Improving a minibinder against a putative acetyltransferase from Actinomycetes

Target sequence: MTIIRPVRPGDLPELLALIADHASYERAAPPPPGLGERLAPALFADPPKLRCLVADDAGTLAGYATWTRDFATWTGRPYTHLDCLYLAATHRGQGLGTRLLDAVRAATGDDDLQWQTPTWNTDAQRFYERQGARPAPKIRYTLPR

Starting binder sequence: MSEEEKEKLKYQKAFIKYFKNFIKKSGMNDKEELMKQYDIDLEFFIPVNISSDVLFDIEEFKEEVYEEVEKVVDEFLEEN

The site on this putative acetyltransferase centred on its N-terminal segment, from Met1 through the strand residues Ile3, Ile4, Arg5 and Pro6 to Arg8. Nearby lay the target's strand residues Leu53 and Asp56, loop residues Ala58 and Gly59, and helical residues Arg99 and Ala103. All structures and outcomes described here were computed, and none was measured in an experiment.

The 80-residue binder met this surface with two helices. On helix 1, Tyr11 and Ala14 rested against the target's Met1, Lys17 against its Ala58 and Phe22 against its Arg8, while Tyr18 lay on its Ile3 and Arg5 and hydrogen-bonded to its Arg8. On helix 2, Asp41 formed a salt bridge with the target's Arg8, and Phe44, Phe45 and Val48 covered its strand residues. The binder's Asn49 touched the target's Ile3 and hydrogen-bonded to its Ile4 backbone and its Arg99.

Each variant was built from the incumbent, the best design up to that point, and compared with it. Edits always refer to binder residues.

Variant 1. With valine in place of Tyr11, histidine in place of Ala14 and methionine in place of Gln37, predicted binding was much weaker. Positions 11 and 14 had both contacted the target's Met1, while Gln37 had only grazed its Arg8. Shrinking one side chain and enlarging the other may have spoiled the fit around Met1, but no reliable pose emerged, and the edits could not be judged separately.

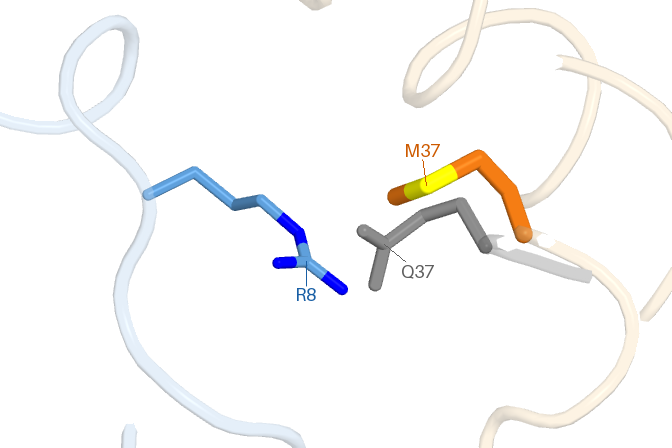
Methionine in place of Gln37 near the target's Arg8, overlaid on the earlier design's pose, with the old side chain gray, the new one orange and target residues blue. The close-ups each come from a single predicted structure, whose polar contacts are dashed; the text goes by what most predictions agree on, which may be fewer bonds.

Variant 2. Histidine in place of Phe22 was computed to be strongly unfavorable. Phenylalanine had lain against the target's Arg8, whereas the smaller, more polar ring hardly reached it. The binder also lost the Tyr18 hydrogen bond and the Asp41 salt bridge to that arginine, and a new contact between its Lys10 and the target's Met1 did not compensate. Position 22 may therefore have helped hold Arg8 where its other partners could reach it.

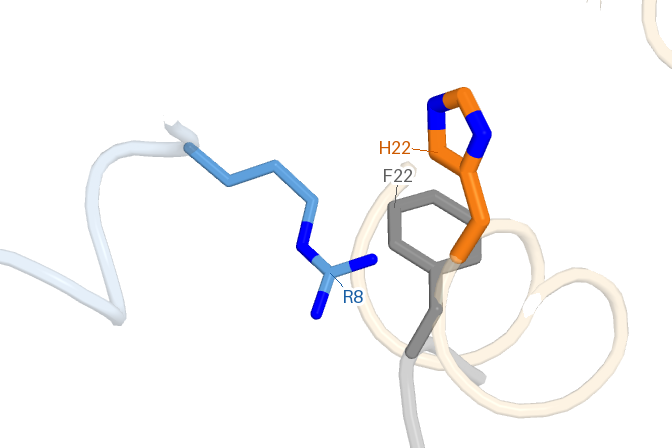
Histidine in place of Phe22, beside the target's Arg8.

Variant 3. Tryptophan in place of Tyr11, asparagine in place of Phe44 and aspartate in place of Asn49 made the modelled interface deteriorate sharply, leaving no trustworthy pose. Phe44 had covered the target's Arg5, Pro6 and Leu53, a surface that a small polar amide would be expected to cover poorly. Aspartate also lacks the side-chain hydrogen-bond donor of asparagine, and tryptophan added bulk where Tyr11 had met the target's Met1. Any of these could have contributed.

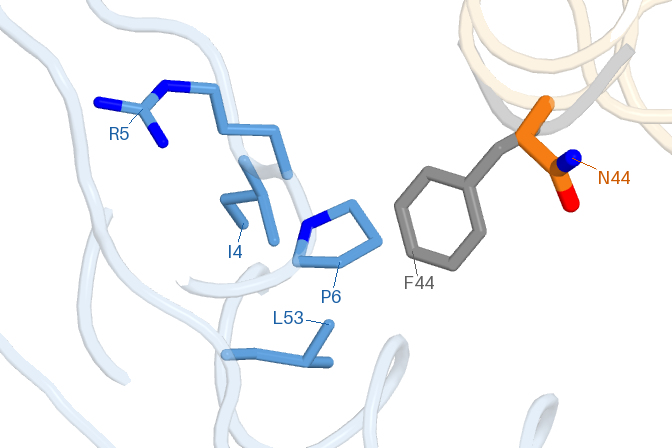
Asparagine in place of Phe44, overlaid on the earlier design's pose, with the target's Ile4, Arg5, Pro6 and Leu53.

Variant 4. Alanine in place of Tyr18, arginine in place of Gln37 and leucine in place of Asn49 gave far lower predicted affinity. The binder could not be placed with confidence, so any explanation rested on chemistry. Neither alanine nor leucine could supply the side-chain hydrogen bonds that Tyr18 had made to the target's Arg8 and Asn49 to its Ile4 backbone and Arg99. The new arginine may also have been repelled by the target's Arg8.

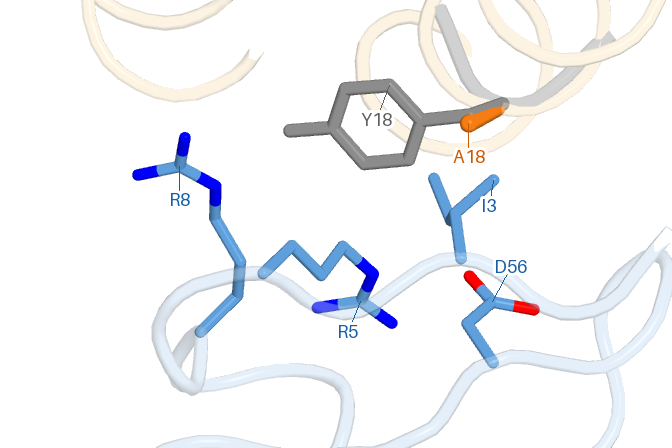
Alanine in place of Tyr18, overlaid on the earlier design's pose, with the target's Ile3, Arg5, Arg8 and Asp56.

Variant 5. With aspartate in place of Tyr18, predicted binding was stronger, and this variant became the incumbent. Aspartate kept the contact with the target's Ile3 and traded tyrosine's packing on Arg5 and hydrogen bond to Arg8 for salt bridges with both. Pairing a carboxylate with these arginines apparently outweighed the nearby like charge of the target's Asp56. Elsewhere, the binder's Lys10 came to rest on the target's Met1, and its Lys17 left the target's Ala58.

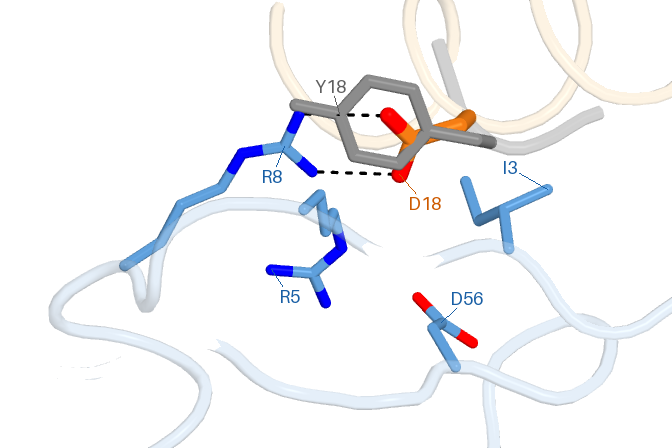
Aspartate in place of Tyr18, among the target's Ile3, Arg5, Arg8 and Asp56.

Variant 6. Glutamate in place of Phe22 left predicted affinity essentially unchanged, so the incumbent stayed. Like phenylalanine, glutamate lay against the target's Arg8, and it added a salt bridge. That arginine already paired with the binder's Asp18 and Asp41, so another acid may have had little to offer. Together with the histidine result, this suggested that keeping contact with Arg8 mattered more than having a ring.

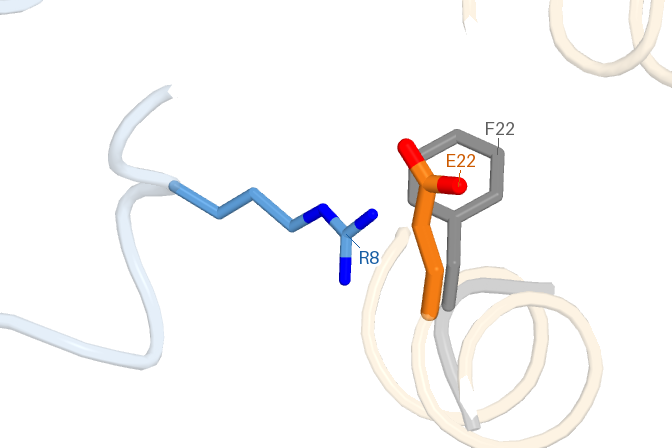
Glutamate in place of Phe22, beside the target's Arg8.

Variant 7. The predicted effect of valine in place of Phe44, tyrosine in place of Phe45 and phenylalanine in place of Val48 was strongly negative. Val44 retained the target's Pro6 but lost its Arg5 and Leu53, while Tyr45 still met its Ile3. Val48 had touched the target's Ile4 and Ala103, and Phe48 extended that reach to Pro6, Leu53, Ala106 and Ala107. The binder's Asn49 also gained packing on the target's Ile4. Moving the aromatic bulk one turn along the helix may have given a poorer fit despite these new contacts, although no edit was isolated.

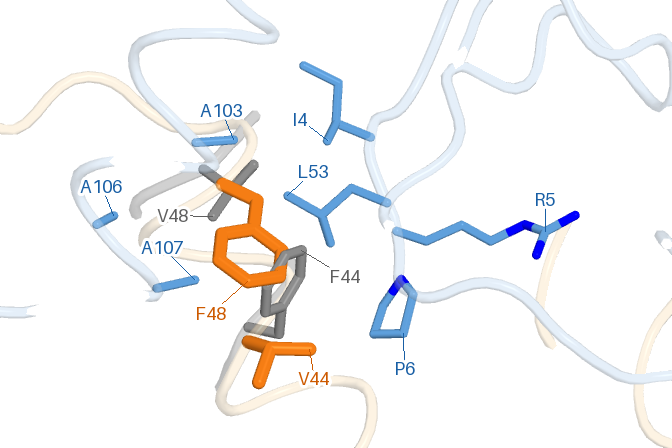
Phenylalanine in place of Val48 and valine in place of Phe44, with the target's Ile4, Arg5, Pro6, Leu53, Ala103, Ala106 and Ala107.

Variant 8. When the binder carried leucine in place of Phe22, leucine in place of Phe44 and tyrosine in place of Phe45, predicted binding was far weaker and the pose became uncertain. The leucines preserved hydrophobic character but removed the flat rings that had lain on the target's Arg8 and on its Arg5, Pro6 and Leu53. Tyrosine added a hydroxyl to the ring that had met the target's Ile3. Shape may have mattered as well as hydrophobicity, but the responsible edit remained unknown.

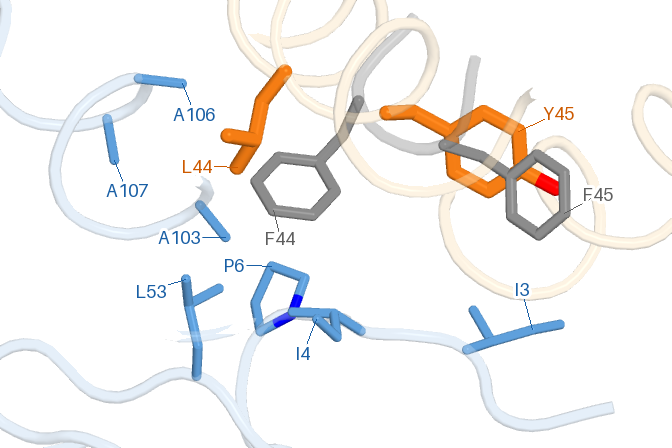
Leucine in place of Phe44 and tyrosine in place of Phe45, with the target's Ile3, Ile4, Pro6, Leu53, Ala103, Ala106 and Ala107.

Variant 9. Arginine in place of Asn21, tyrosine in place of Phe22 and lysine in place of Ile40 improved the modelled interface, and all three were carried into the new incumbent. Asn21 had made no lasting contact, whereas the longer arginine reached the target's Ala58 and Gly59. Tyr22 preserved the ring contact with the target's Arg8, and position 40 stayed clear of the target with either side chain. The added loop contact was a plausible source of the gain, though the edits were made together.

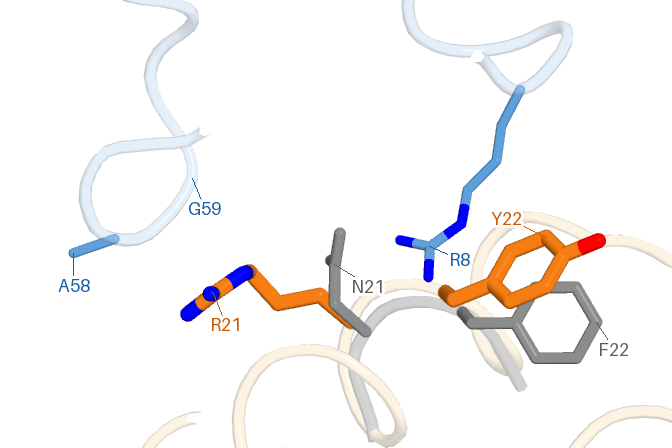
Arginine in place of Asn21 and tyrosine in place of Phe22, with the target's Arg8, Ala58 and Gly59.

Variant 10. Tyrosine in place of Arg21 lowered predicted affinity greatly. The contacts with the target's Ala58 and Gly59 disappeared, and tyrosine found no steady replacement. Neither the short asparagine nor this rigid ring had engaged the loop, which suggested that arginine's length and flexibility suited the position.

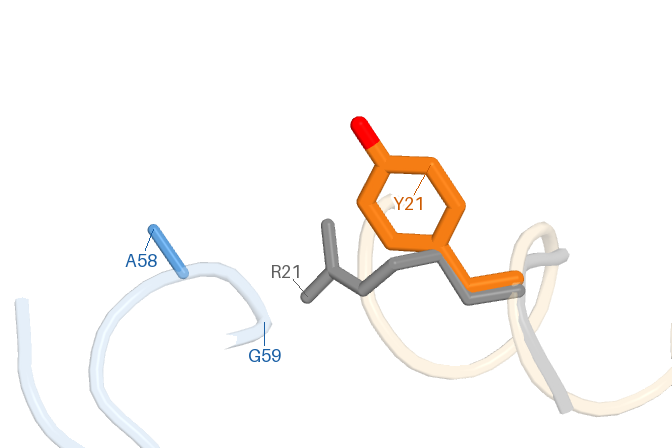
Tyrosine in place of Arg21, with the target's Ala58 and Gly59.

Variant 11. Phenylalanine in place of Lys10 was computed to be unfavorable. Both side chains rested on the target's Met1, so the contacts did not explain the decline. Putting a more hydrophobic residue beside a methionine was not enough to help.

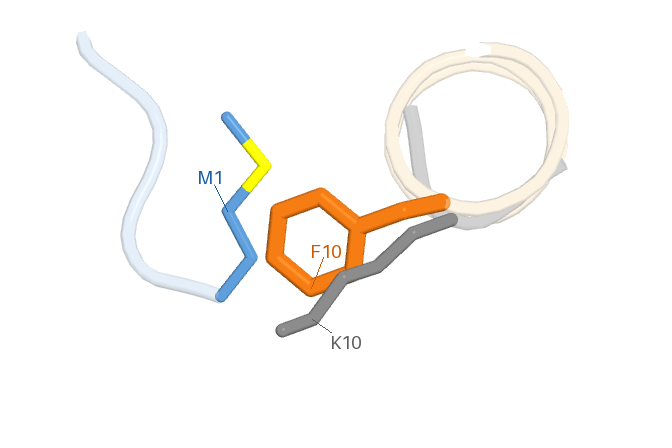
Phenylalanine in place of Lys10, beside the target's Met1.

Variant 12. Glutamate in place of Asp18, glutamate in place of Asp41 and methionine in place of Asn49 had a large negative predicted effect, and no dependable pose remained. The acids kept their charge but grew by a methylene group, which could have misaligned the salt bridges to the target's Arg5 and Arg8. Methionine could not reproduce asparagine's hydrogen bonds to the target's Ile4 backbone and Arg99. These explanations could not be told apart.

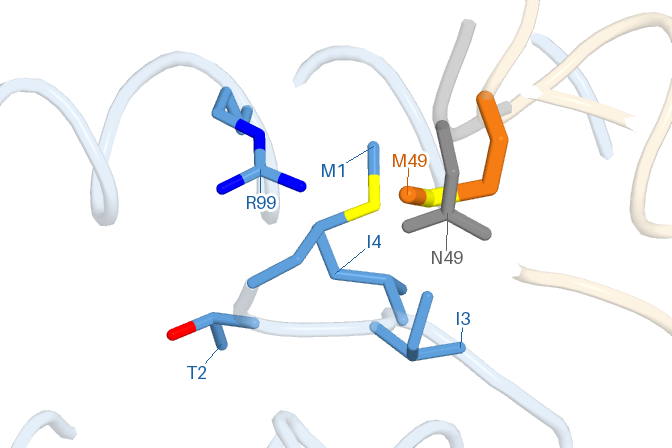
Methionine in place of Asn49, with the target's Met1, Thr2, Ile3, Ile4 and Arg99.

Variant 13. With threonine in place of Ser2, lysine in place of Glu63 and glutamate in place of Lys71, predicted binding stayed about the same, and the edits were not kept. Position 2 lay in the binder's N-terminal loop and the others on helix 3. None made steady contact with the target before or after, which probably explained why even charge reversals were tolerated.

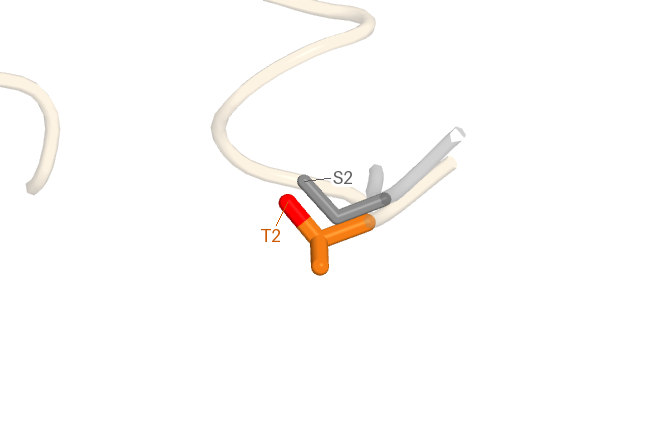
Threonine in place of Ser2, with no target residue close enough to draw.

Variant 14. Threonine in place of Ser2, aspartate in place of Glu7 and glutamate in place of Lys24 were computed to be neutral together, leaving the incumbent in place. Positions 7 and 24 belonged to helix 1, but like position 2 they did not engage the target with either side chain. Lying on a binding helix did not by itself appear to make a position important.

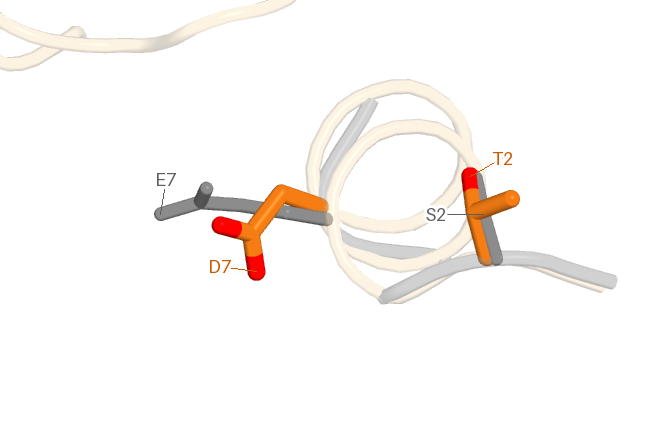
Threonine in place of Ser2 and aspartate in place of Glu7, with no target residue near enough to show.

Variant 15. Asparagine in place of Lys10, lysine in place of Asp41 and threonine in place of Val48 caused the modelled interface to deteriorate severely. Asn10 only brushed the target's Met1, and Lys41 replaced the salt bridge to its Arg8 with a close pair of positive charges. Thr48 kept contact with the target's Ile4 and also touched its Ala103. Meanwhile, the binder's Arg21 left the target's Ala58 and Gly59 for a salt bridge with its Asp56, close to the like charges of its Arg5 and Arg8. Electrostatic repulsion was a likely contributor, though the charge reversal was not tested alone.

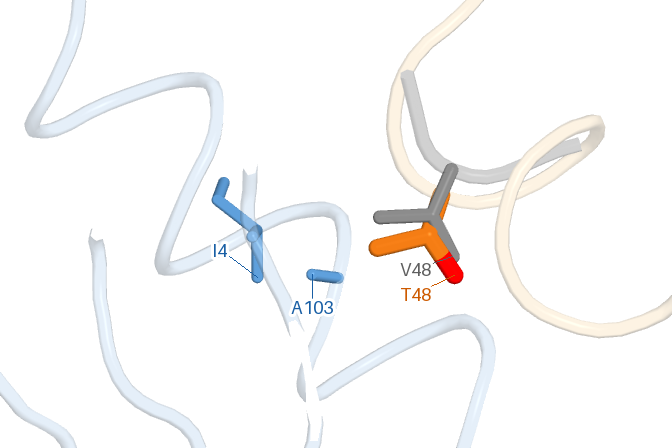
Threonine in place of Val48, with the target's Ile4 and Ala103.

Variant 16. Threonine in place of Gln37 made predicted binding much weaker, with no convincing pose. Gln37 had no steady target contact in the incumbent, so the contacts offered no explanation. Threonine is branched at its beta carbon and favors helices less than glutamine does, so it may have disturbed helix 2.

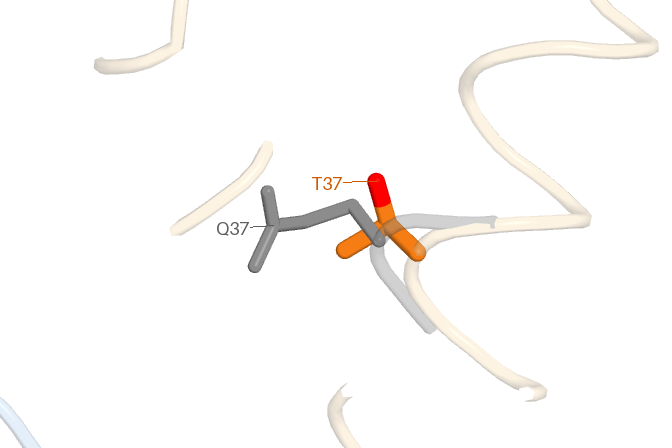
Threonine in place of Gln37, overlaid on the earlier design's pose, with no target residue close enough to draw.

The best design overall was variant 9, with aspartate in place of Tyr18, arginine in place of Asn21, tyrosine in place of Phe22 and lysine in place of Ile40. Its predicted affinity was far higher than that of the starting binder, and its interface was modelled with confidence.

Final binder sequence: MSEEEKEKLKYQKAFIKDFKRYIKKSGMNDKEELMKQYDKDLEFFIPVNISSDVLFDIEEFKEEVYEEVEKVVDEFLEEN

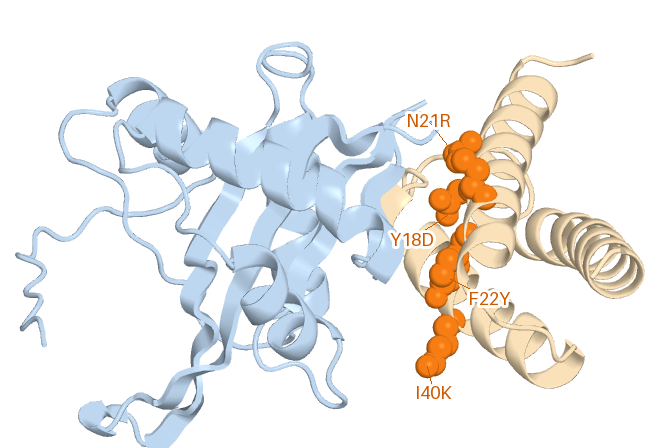
The whole final complex, with the target pale blue, the binder pale orange and the side chains that differ from the start as orange spheres.

Against this target, the predictions favored short acidic side chains facing its arginines: the binder's Asp18 paired with Arg5 and Arg8, and its Asp41 with Arg8. They also favored a side chain at binder position 22 that stayed against the target's Arg8, as phenylalanine, tyrosine and glutamate did. At position 21, they favored a long, flexible arginine reaching the target's Ala58 and Gly59.

Along the target's strand, the favored designs kept the aromatic Phe44 and Phe45, the compact, nonpolar Val48, and Asn49 with its hydrogen bonds to the target's Ile4 backbone and Arg99. They also kept Lys10, Tyr11 and Ala14 around the target's Met1. Apart from Lys10, these residues were only edited in combination with others, so their individual importance was less certain.

The predictions argued against tyrosine at binder position 21, histidine at 22, phenylalanine at 10 and threonine at 37. More tentatively, they disfavored a positive charge at 41, lengthening both aspartates, shrinking Phe44 and replacing Asn49. Edits at positions 2, 7, 24, 63 and 71, away from the interface, offered no predicted gain.